The target is the NADP-dependent 3-hydroxy acid dehydrogenase YdfG.

Target sequence: MSVQSKVLITGASSGIGSVYADRFAQRGYHLILVARDTNRLDKISKDLQEKYGVQVEFIQADLSNEQDIRKIEDVLKNDADIEILVNNAGIALNGNFLTQDRNEIEKLLTLNMTAVVRLSHAMSQSLIRKGKGAIINLGSVLGLAPEFGSTIYGASKSFIQFFSQGLHLELKDHGVHVQAVLPSATKTEIWERSGIDLSQVPPLMDVNDLVDAALIGFDRKETITIPVLKDENQWNNFEKSRMTLLPNFSSAEVAQRYKN

Starting minibinder sequence: MSEEEMEQLYMRYRLIMMMDNVGEAIDEEDEDNVKRQLEAAMDFFGEMLEESGDEELMEELRELQENMDEMDYEDIWIKLAKVIVKFVKKNR

Computed backbone of the complex, before any changes:
Amino acid sequence: MSVQSKVLITGASSGIGSVYADRFAQRGYHLILVARDTNRLDKISKDLQEKYGVQVEFIQADLSNEQDIRKIEDVLKNDADIEILVNNAGIALNGNFLTQDRNEIEKLLTLNMTAVVRLSHAMSQSLIRKGKGAIINLGSVLGLAPEFGSTIYGASKSFIQFFSQGLHLELKDHGVHVQAVLPSATKTEIWERSGIDLSQVPPLMDVNDLVDAALIGFDRKETITIPVLKDENQWNNFEKSRMTLLPNFSSAEVAQRYKN
Amino acid sequence: MSEEEMEQLYMRYRLIMMMDNVGEAIDEEDEDNVKRQLEAAMDFFGEMLEESGDEELMEELRELQENMDEMDYEDIWIKLAKVIVKFVKKNR
């Protein structure tokens, strides 16, 4: 356990991000928490410092904004004590693709994809020099399931899954771990405030259980962690099937089924 | 699981995820986003109610839509969630 090691967490003011903050503080990491809501960040920071005795910094940033992305990039490049980056900040859009606002689509792409790529790039440069550390990217099961709707959100999360797998392959020989966590629907705070009997709706995963499962996968060095997936062979079989496609990719000839 | 049962699962899960998205927008205090996300969830649910033929729940949804501008977004969310629960109970 290193008292000097830090974890930087985006989207840290609530939900999944705040639970990651709690769990890494419990492990003795110092924290840098990034989110828009300074009031919630200040409260969480004080609570975690009191509870675990670790140092907690926070930075107000909107990662849909170019200057704010650059600010966090500079932190990642210049603070050698940061050993883990958690890319959790993101947004979703309701509605069908054609009814969604173009500016909101662009904001989603920036926050869910561009910010993750740029922060991961900045972090990777530092981690390679150190020969250790990790990047955790929050994907979604919707990145595997266009049938559920949410085309642009799901596409952005499919991007994160592919990006994480590729980055893992590039960084593994440098001692750097990359994990994508693919959550399902989780119980947000509003459900608890509502007083609704949740036994009457489709099950929502407790956010603490989700992060605890994600950290088990993290400690096992899993590249893809799907907390709700009951049988790991389902994932292994999916990947095995995908791999059967790869030998075809070296061919320069059109497949016979497309000749006539 | 039958193809029809899977489709029902997808529709219910999509509605619940839309409600989560509204809840997160409320917590972020982004009023324009909350309104857009909430209207989209109501439109999706309204389509489900039309297909089911449930005139009572459709009227509850319409009444909620008429009163939105006079209500706090969290109160709207809670009322919408209660109508959704009634729908789920009727159509298990």
């Amino acid at each position: 356990m290193s008292v000097q090691s830090k974890v930087l967490i985006t989207g840290a003011s609530s939900g999944i991000g705040s639970v990651y903050a709690d769990r890494f503080a419990q492990r003795g990491y110092h924290l840098i928490l990034v989110a828009r809501d300074t009031n919630r960040l200040d409260k969480i920071s004080k609570d975690l410092q009191e509870k675990y005795g670790v140092q907690v910094e926070f930075i107000q940033a909107d990662l849909s904004n170019e200057q704010d992305i650059r600010k966090i990039e500079d932190v990642l490049k210049n603070d050698a004590d940061i050993e883990i980056l958690v890319n959790n900040a993101g947004i979703a859009l309701n509605g069908n693709f054609l009814t969604q606002d173009r500016n909101e689509i662009e904001k989603l792409l920036t926050l869910n994809m561009t910010a993750v790529v740029r922060l991961s790039h900045a972090m990777s440069q530092s981690l390679i020099r150190k020969g250790k550390g990790a990047i955790i990217n929050l994907g979604s099961v919707l990145g595997l399931a266009p049938e559920f709707g949410s085309t642009i959100y799901g596409a952005s999360k499919s991007f994160i899954q592919f990006f994480s797998q590729g980055l893992h392959l590039e960084l593994k020989d440098h001692g750097v771990h990359v994990q994508a966590v693919l959550p399902s629907a989780t119980k947000t705070e509003i459900w608890e405030r509502s007083g609704i009997d949740l036994s009457q709706v489709p099950p929502l995963m407790d956010v603490n259980d989700l992060v605890d499962a994600a950290l088990i996968g993290f400690d096992r060095k899993e590249t893809i962690t799907i907390p709700v997936l009951k049988d790991e062979n389902q994932w292994n079989n999916f990947e095995k099937s995908r791999m059967t496609l790869l030998p075809n990719f070296s061919s320069a000839e059109v497949a016979q089924r497309y000749k006539n | 699981m039958s193809e029809e049962e899977m489709e029902q699962l997808y529709m219910r899960y999509r509605l619940i995820m839309m409600m989560d998205n509204v809840g997160e927008a409320i917590d972020e205090e982004d009023e324009d986003n909350v309104k857009r996300q909430l209207e989209a969830a109501m439109d999706f649910f309204g389509e489900m109610l039309e297909e089911s033929g449930d005139e009572e729940l459709m009227e509850e949804l319409r009444e909620l839509q008429e009163n939105m501008d006079e209500m706090d977004y969290e109160d709207i969310w809670i009322k919408l969630a209660k109508v959704i629960v009634k729908f789920v109970k009727k159509n298990r």

All structures and outcomes described here were computed, and none rests on a binding measurement.

The first variant, p.Met17Phe/p.Asn21Met/p.Val88Ile, scored level with the starting sequence, which remained the parent. On binder helix 1, Phe17 kept methionine's contacts with target Leu142 and Ala185 and also reached Val141, Phe148 and Ser184. Met21 exchanged a hydrogen bond to target Asn94 for packing against Ala92, Asn94 and Tyr153, while Ile88 on helix 4 only grazed the target. Losses elsewhere, including binder Ile16 against target Trp191, may have offset the added packing.

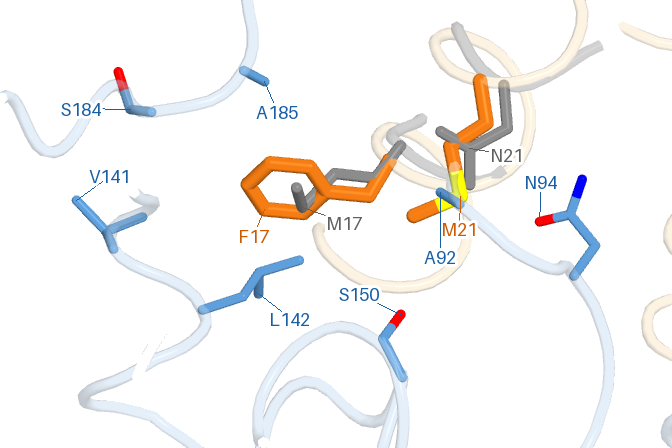
Substitutions p.Met17Phe/p.Asn21Met near target Ala92, Asn94, Leu142 and Ala185, with old side chains in gray, new ones in orange and target residues in blue. In every panel, a dashed line is a polar contact in that particular model; the discussion ignores those that don't recur across predictions.

With p.Asn21Gly/p.Arg36Leu/p.Ala81His, predicted affinity was lower. Gly21 gave up the hydrogen bond to target Asn94 without replacing it, and Leu36 on helix 2 still lay against target Glu104 but could not form arginine's salt bridge. His81 on helix 4 gained packing with target Trp191, Ile196 and Val201, although a polar ring may suit those greasy neighbors poorly.

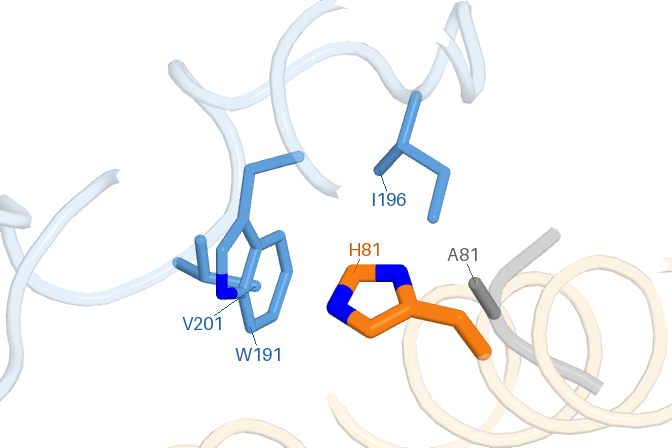
Substitution p.Ala81His beside target Trp191, Ile196 and Val201.

The combination p.Asp20Gln/p.Asn33Arg/p.Leu49Ile brought a predicted gain and became the parent sequence. Gln20 on helix 1 retained aspartate's hydrogen bond to target Trp191, added one to the Thr186 backbone and packed against Leu204. Glutamine is longer and, unlike aspartate, can donate hydrogen bonds, which may explain the fit. On helix 2, Arg33 reached target Ile91, whereas asparagine had only brushed Glu104. Position 49 made no lasting target contact in either form.

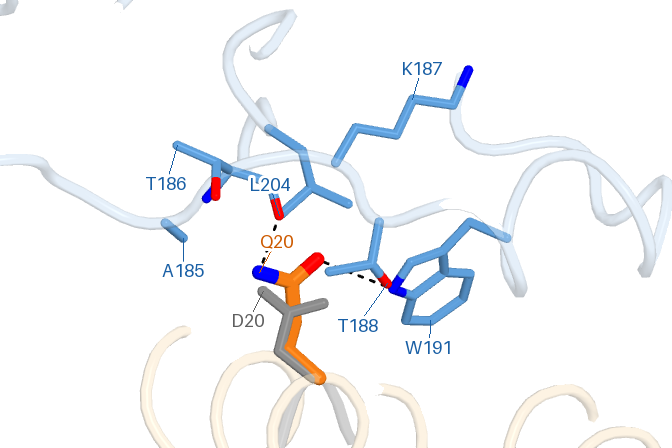
Substitution p.Asp20Gln among target Thr186, Trp191 and Leu204.

The variant p.Met18Trp/p.Glu24Gln/p.Val85Leu was predicted to be tolerated, without displacing the parent sequence. Trp18 still rested against target Asn94 but lost the main-chain hydrogen bond to it. Gln24 left target Thr188 and bonded to the Gly90 backbone, and Leu85 met target Val201 just as valine had. The larger side chains at 18 and 85 found no new partners.

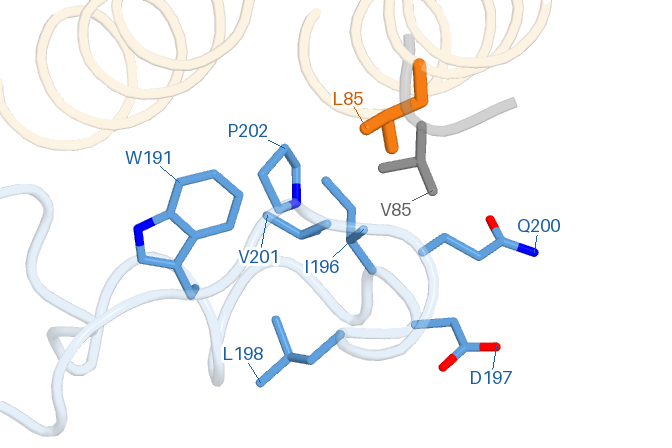
Substitution p.Val85Leu near target Ile196, Gln200 and Val201.

The calculation did not distinguish p.Arg14Gln/p.Met17Phe/p.Met18Ser from the parent sequence, which was kept. Arg14 on helix 1 had hydrogen-bonded to target Asn96 and the backbones of Gly95 and Gly149; the shorter glutamine bonded to the Phe148 backbone instead. Phe17 shifted from target Ala185 to Leu142. Ser18 lost its packing against target Asn94 but preserved the main-chain bond, which needs no particular side chain. The contacts leave unclear why these losses cost so little.

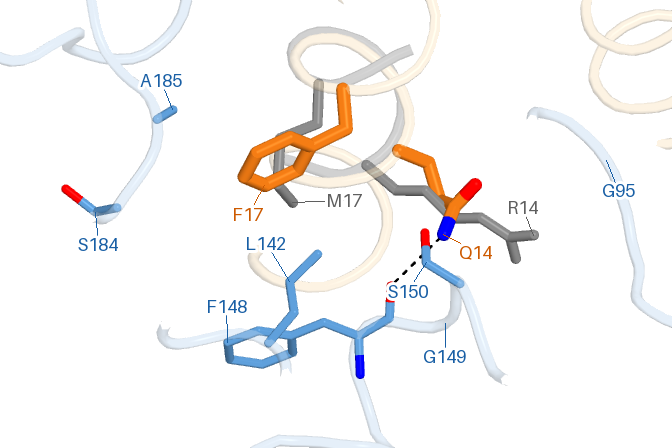
Substitutions p.Arg14Gln/p.Met17Phe near target Gly95, Leu142, Phe148, Gly149 and Ala185.

A predicted loss followed p.Tyr13Arg/p.Asp30Met/p.Arg92Gln. Arg13 on helix 1 kept tyrosine's contact with target Phe148 and added Pro202, but this placed a charge beside nonpolar side chains. In the loop after that helix, replacing Asp30 with methionine reduced a salt bridge with target Arg36 to simple packing. Either change could have been responsible, while binder position 92 stayed at the fringe of the interface.

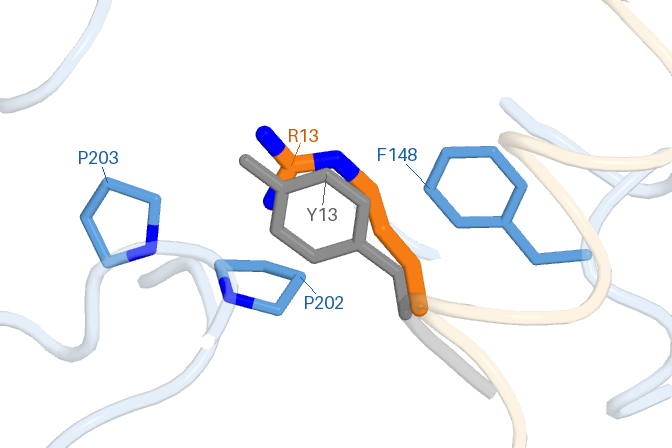
Substitution p.Tyr13Arg beside target Phe148 and Pro202.

The substitutions p.Arg33Tyr/p.Gln37Gly/p.Glu74Tyr also scored below the parent sequence. Tyr33 moved from target Ile91 to Leu93 and bonded to the backbones of Ala92 and Asn94. Gly37 kept its main-chain bond to target Asn94 but lost glutamine's side-chain contacts, and glycine tends to destabilize a helix. On helix 4, Tyr74 still packed against target Ile190 but forfeited the salt bridge with Arg193.

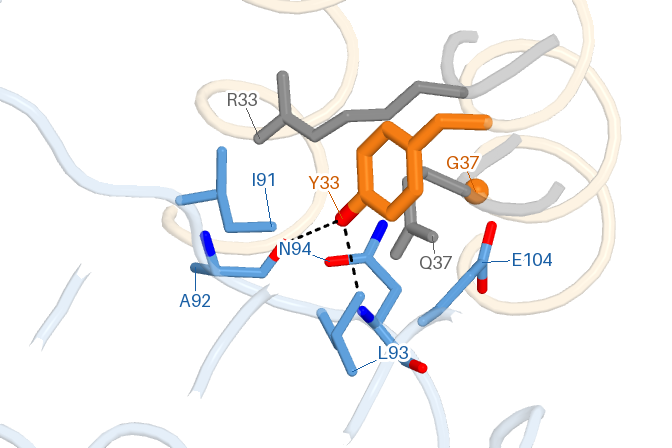
Substitutions p.Arg33Tyr/p.Gln37Gly along target Ile91, Ala92, Leu93 and Asn94.

The calculation favored p.Asn21Phe/p.Arg36Met/p.Val88Phe, which was carried forward as the parent sequence. Phe21 gave up asparagine's hydrogen bonds but packed against target Ala92, Asn94 and Tyr153. Methionine had reached the same residues without a net gain, so any advantage here may lie in the rigid aromatic ring. Met36 stayed against target Glu104 while losing a salt bridge to Asp101, and Phe88 extended from target Val201 to Pro202. Binder Arg33 now bonded to the target's Ala92 backbone, and binder Glu29 paired with target Arg40. No substitution could be credited alone.

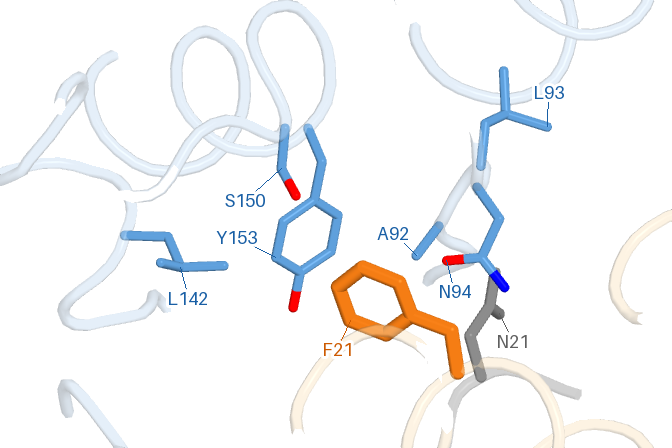
Substitution p.Asn21Phe against target Ala92, Asn94 and Tyr153.

Predicted affinity fell with p.Arg12Ile/p.Glu28Arg/p.Arg33Met. In the parent sequence, Arg33 packed against target Ile91, bonded to the Ala92 backbone and formed a salt bridge with Glu104, despite the nearby positive Lys107. Methionine, which lacks that charged, hydrogen-bonding tip, touched only Leu93. Ile12 preserved the contact with target Pro202, but Arg28 lost a main-chain bond to target Arg40. Binder Ile16 also came away from target Trp191, Val201 and Leu204.

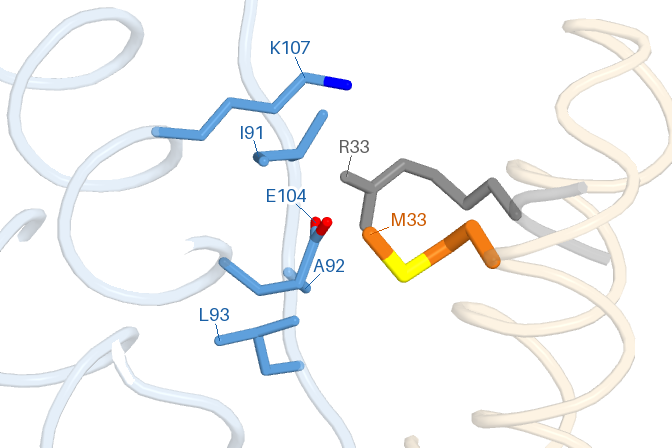
Substitution p.Arg33Met near target Ile91, Ala92, Leu93, Glu104 and Lys107.

The variant p.Arg33Ile/p.Ala40His/p.Trp77Met scored far below the parent sequence. Short, branched Ile33 held none of arginine's contacts and made no stable new ones. His40 on helix 2 added target Gly95 to the existing Asn94 contact. Met77 on helix 4 still met target Ile190 and Trp191, though with less surface than tryptophan offers. The vacancy at 33 was the most visible defect, but its share of the loss was not isolated.

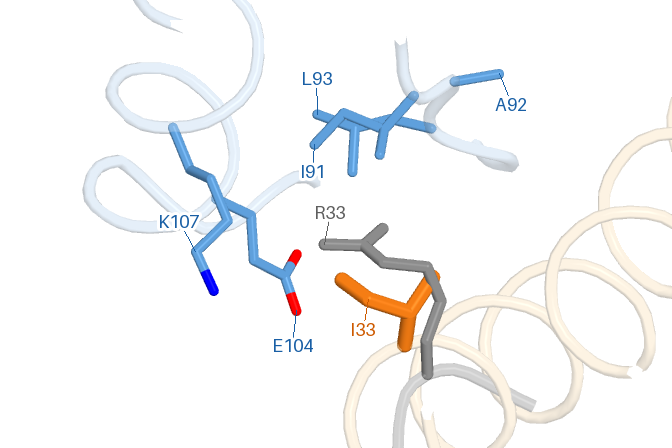
Substitution p.Arg33Ile near target Ile91, Ala92 and Glu104.

Next, p.Glu28Lys/p.Gln37His/p.Ala81Phe was disfavored by the calculation. His37 stayed against target Leu93 and kept the main-chain bond to Asn94, but did not reproduce glutamine's bonds to the Ala92 and Asn94 backbones. Lys28 swapped target Arg40 for the Gly90 backbone. Phe81 reached target Trp191, Ile196 and Val201, as histidine had, while binder Ile16 and Phe88 lost contacts nearby. A ring at 81 may therefore crowd this patch regardless of polarity.

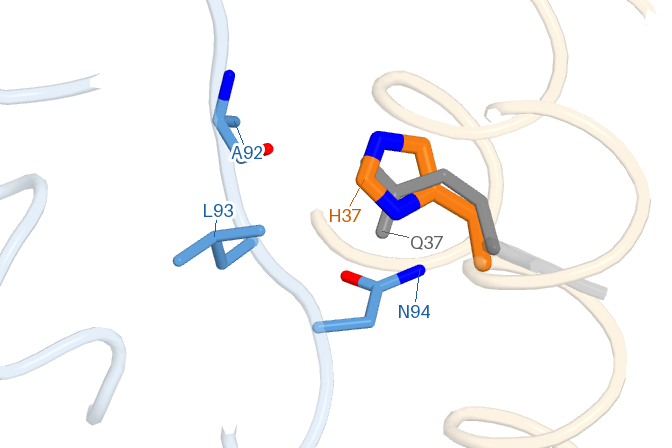
Substitution p.Gln37His beside target Ala92, Leu93 and Asn94.

A large predicted loss came with p.Arg12Tyr/p.Ile16Met/p.Gln20Ala, all on helix 1. Tyr12 scarcely reached target Pro202, against which arginine had packed. Met16 retained target Trp191, Val201 and Pro202 but not Leu204. Ala20 could neither hydrogen-bond to the target's Thr186 backbone nor pack firmly against that residue. Thinning the contacts on successive helical turns plausibly loosened this whole stretch.

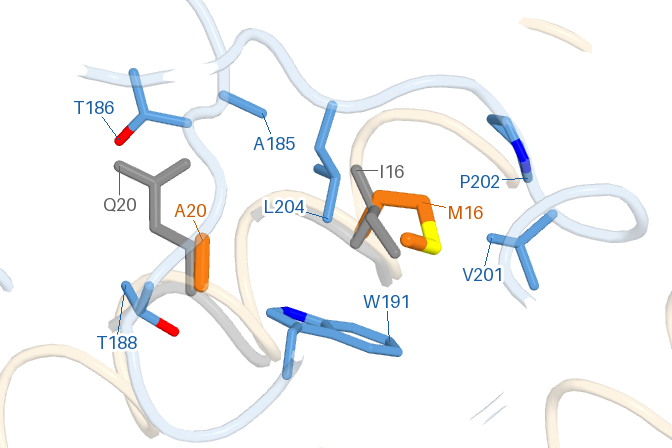
Substitutions p.Ile16Met/p.Gln20Ala near target Thr186, Trp191, Val201, Pro202 and Leu204.

The set p.Arg14Gln/p.Met18Ser/p.Glu29Gly was predicted to be damaging. Gln14 again bonded to the target's Phe148 backbone in place of Asn96, and Ser18 again kept only its main-chain bond to target Asn94. In the binder loop, Gly29 removed a salt bridge with target Arg40, along with a possible repulsion from Asp37. Because the first two substitutions had been tolerated earlier, losing Glu29 was the likelier cause, although that earlier variant had a different parent sequence and included Phe17.

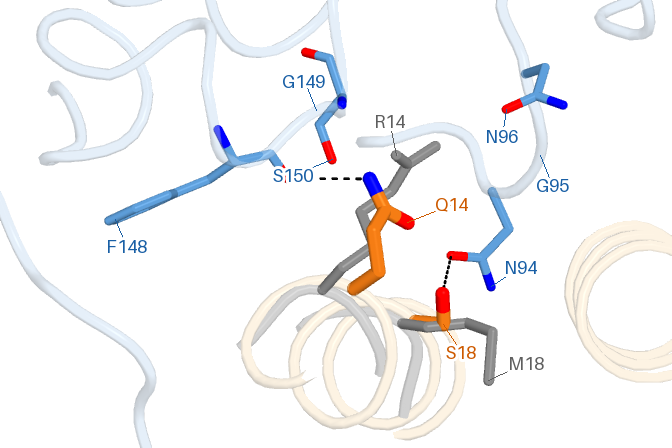
Substitutions p.Arg14Gln/p.Met18Ser near target Asn94, Asn96, Phe148 and Gly149.

For p.Tyr13Lys/p.Glu28Gln/p.Trp77Leu, predicted affinity was below that of the parent sequence. Lys13 left target Ala185 for Phe148, once more putting a charge by a hydrophobic surface. Gln28 bonded to the target's Gly90 backbone rather than Arg40. Leu77 kept target Ile190 but lost Trp191, suggesting that tryptophan's broad ring covers this pair better than smaller side chains do.

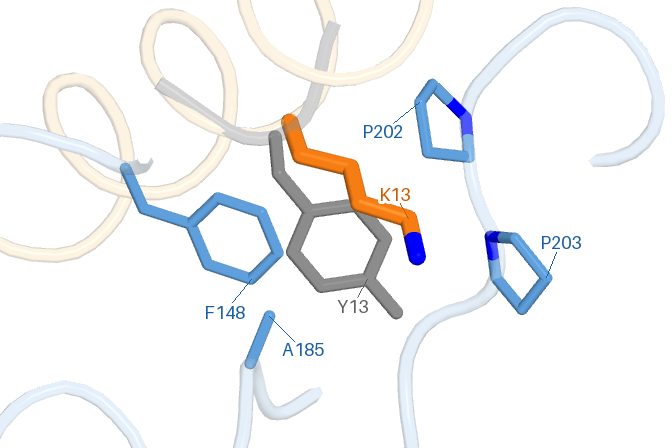
Substitution p.Tyr13Lys near target Phe148 and Ala185.

The calculation likewise disfavored p.Phe21Tyr/p.Lys82His/p.Phe88Glu. Tyr21 held target Ala92 and Asn94 but lost Tyr153, and its hydroxyl found no hydrogen-bond partner on the target. His82 packed against target Ile196 as lysine had. Glu88 kept target Pro202 but lost Val201 and brought a carboxylate to a nonpolar patch. Added polarity at 21, 88 or both may account for the result.

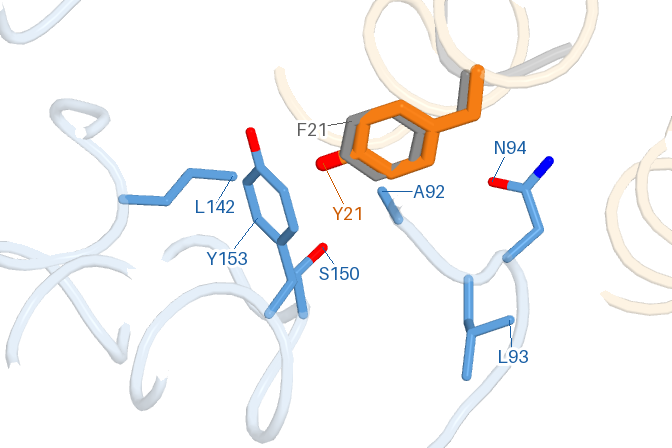
Substitution p.Phe21Tyr near target Ala92, Asn94 and Tyr153.

The variant p.Arg12Ile/p.Tyr13Phe/p.Ile16Ala gave a predicted loss. Ile12 remained against target Pro202, and Phe13 moved from target Ala185 to Leu142 and Phe148, chemically reasonable partners for its ring. Ala16, however, retained only target Pro202 and lost Trp191, Val201 and Leu204. Leaving that hydrophobic pocket underfilled was the most plausible cost.

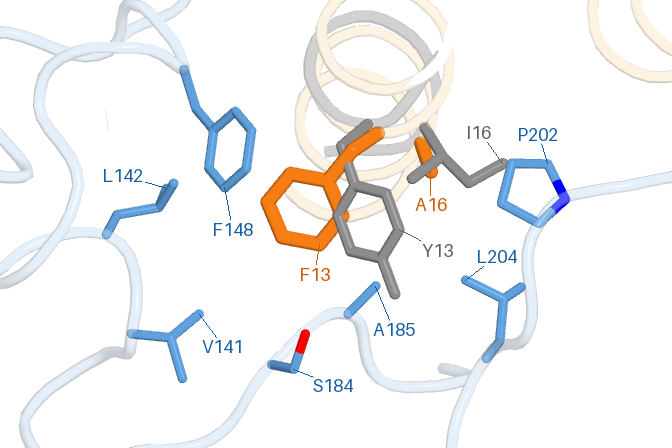
Substitutions p.Tyr13Phe/p.Ile16Ala near target Leu142, Phe148, Ala185, Pro202 and Leu204.

The substitutions p.Ile16Leu/p.Glu28Arg/p.Ile78Val were predicted to be neutral, and the parent sequence stood. Leu16 kept target Pro202 and Leu204 while losing Trp191 and Val201, so an aliphatic residue of isoleucine's size apparently sufficed. Arg28 lost the main-chain bond to target Arg40 and made only glancing contacts, which suggests that Glu28 was dispensable. Val78 packed against target Ser194 as isoleucine had.

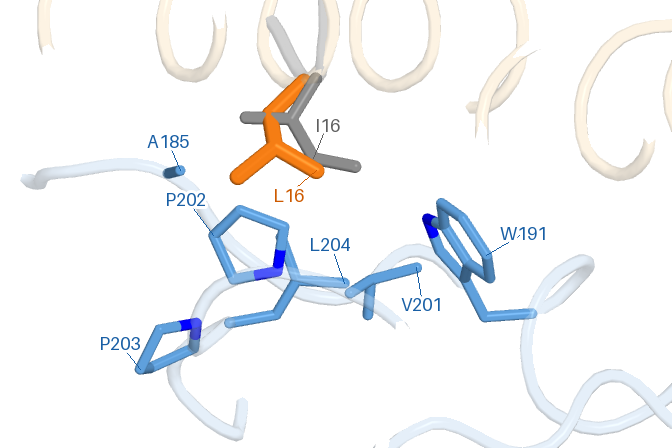
Substitution p.Ile16Leu near target Trp191, Val201, Pro202 and Leu204.

The best design overall carried p.Asp20Gln/p.Asn21Phe/p.Asn33Arg/p.Arg36Met/p.Leu49Ile/p.Val88Phe. It scored far above the starting sequence, and its interface was modelled with confidence.

Final sequence: MSEEEMEQLYMRYRLIMMMQFVGEAIDEEDEDRVKMQLEAAMDFFGEMIEESGDEELMEELRELQENMDEMDYEDIWIKLAKVIVKFFKKNR

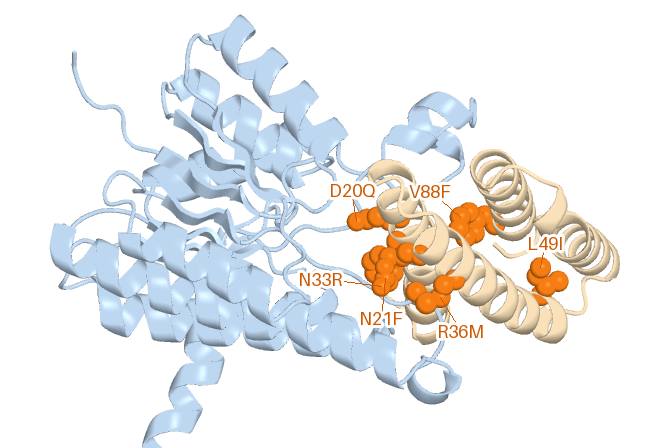
The final complex, with the target in pale blue, the binder in pale orange and side chains that differ from the start shown as orange spheres.

Since substitutions were always made in groups, the preferences at single positions are inferences. On the hydrophobic side, the predictions favored isoleucine or leucine at binder position 16 and phenylalanine at 88 for the patch around target Val201, Pro202 and Leu204. They also favored binder Phe21 against target Ala92, Asn94 and Tyr153, and binder Trp77 over target Ile190 and Trp191. On the polar side, they favored long side chains able to reach the target's main chain: Gln20 for target Thr186, Gln37 for target Ala92 and Asn94, and Arg33 for target Ala92 and the Glu104 carboxylate. Acidic residues at binder positions 29, 30 and 74 appeared worth keeping opposite target Arg40, Arg36 and Arg193, respectively.

The calculations argued against alanine or glycine at 16, 20, 21, 29 or 37, a positive charge at 13, a negative charge at 88, a hydroxyl on the ring at 21, a ring at 81, and replacing Arg33 or Trp77. Binder positions 17, 18, 24, 28, 78 and 85 appeared more forgiving, and extra contacts alone did not reliably raise predicted affinity.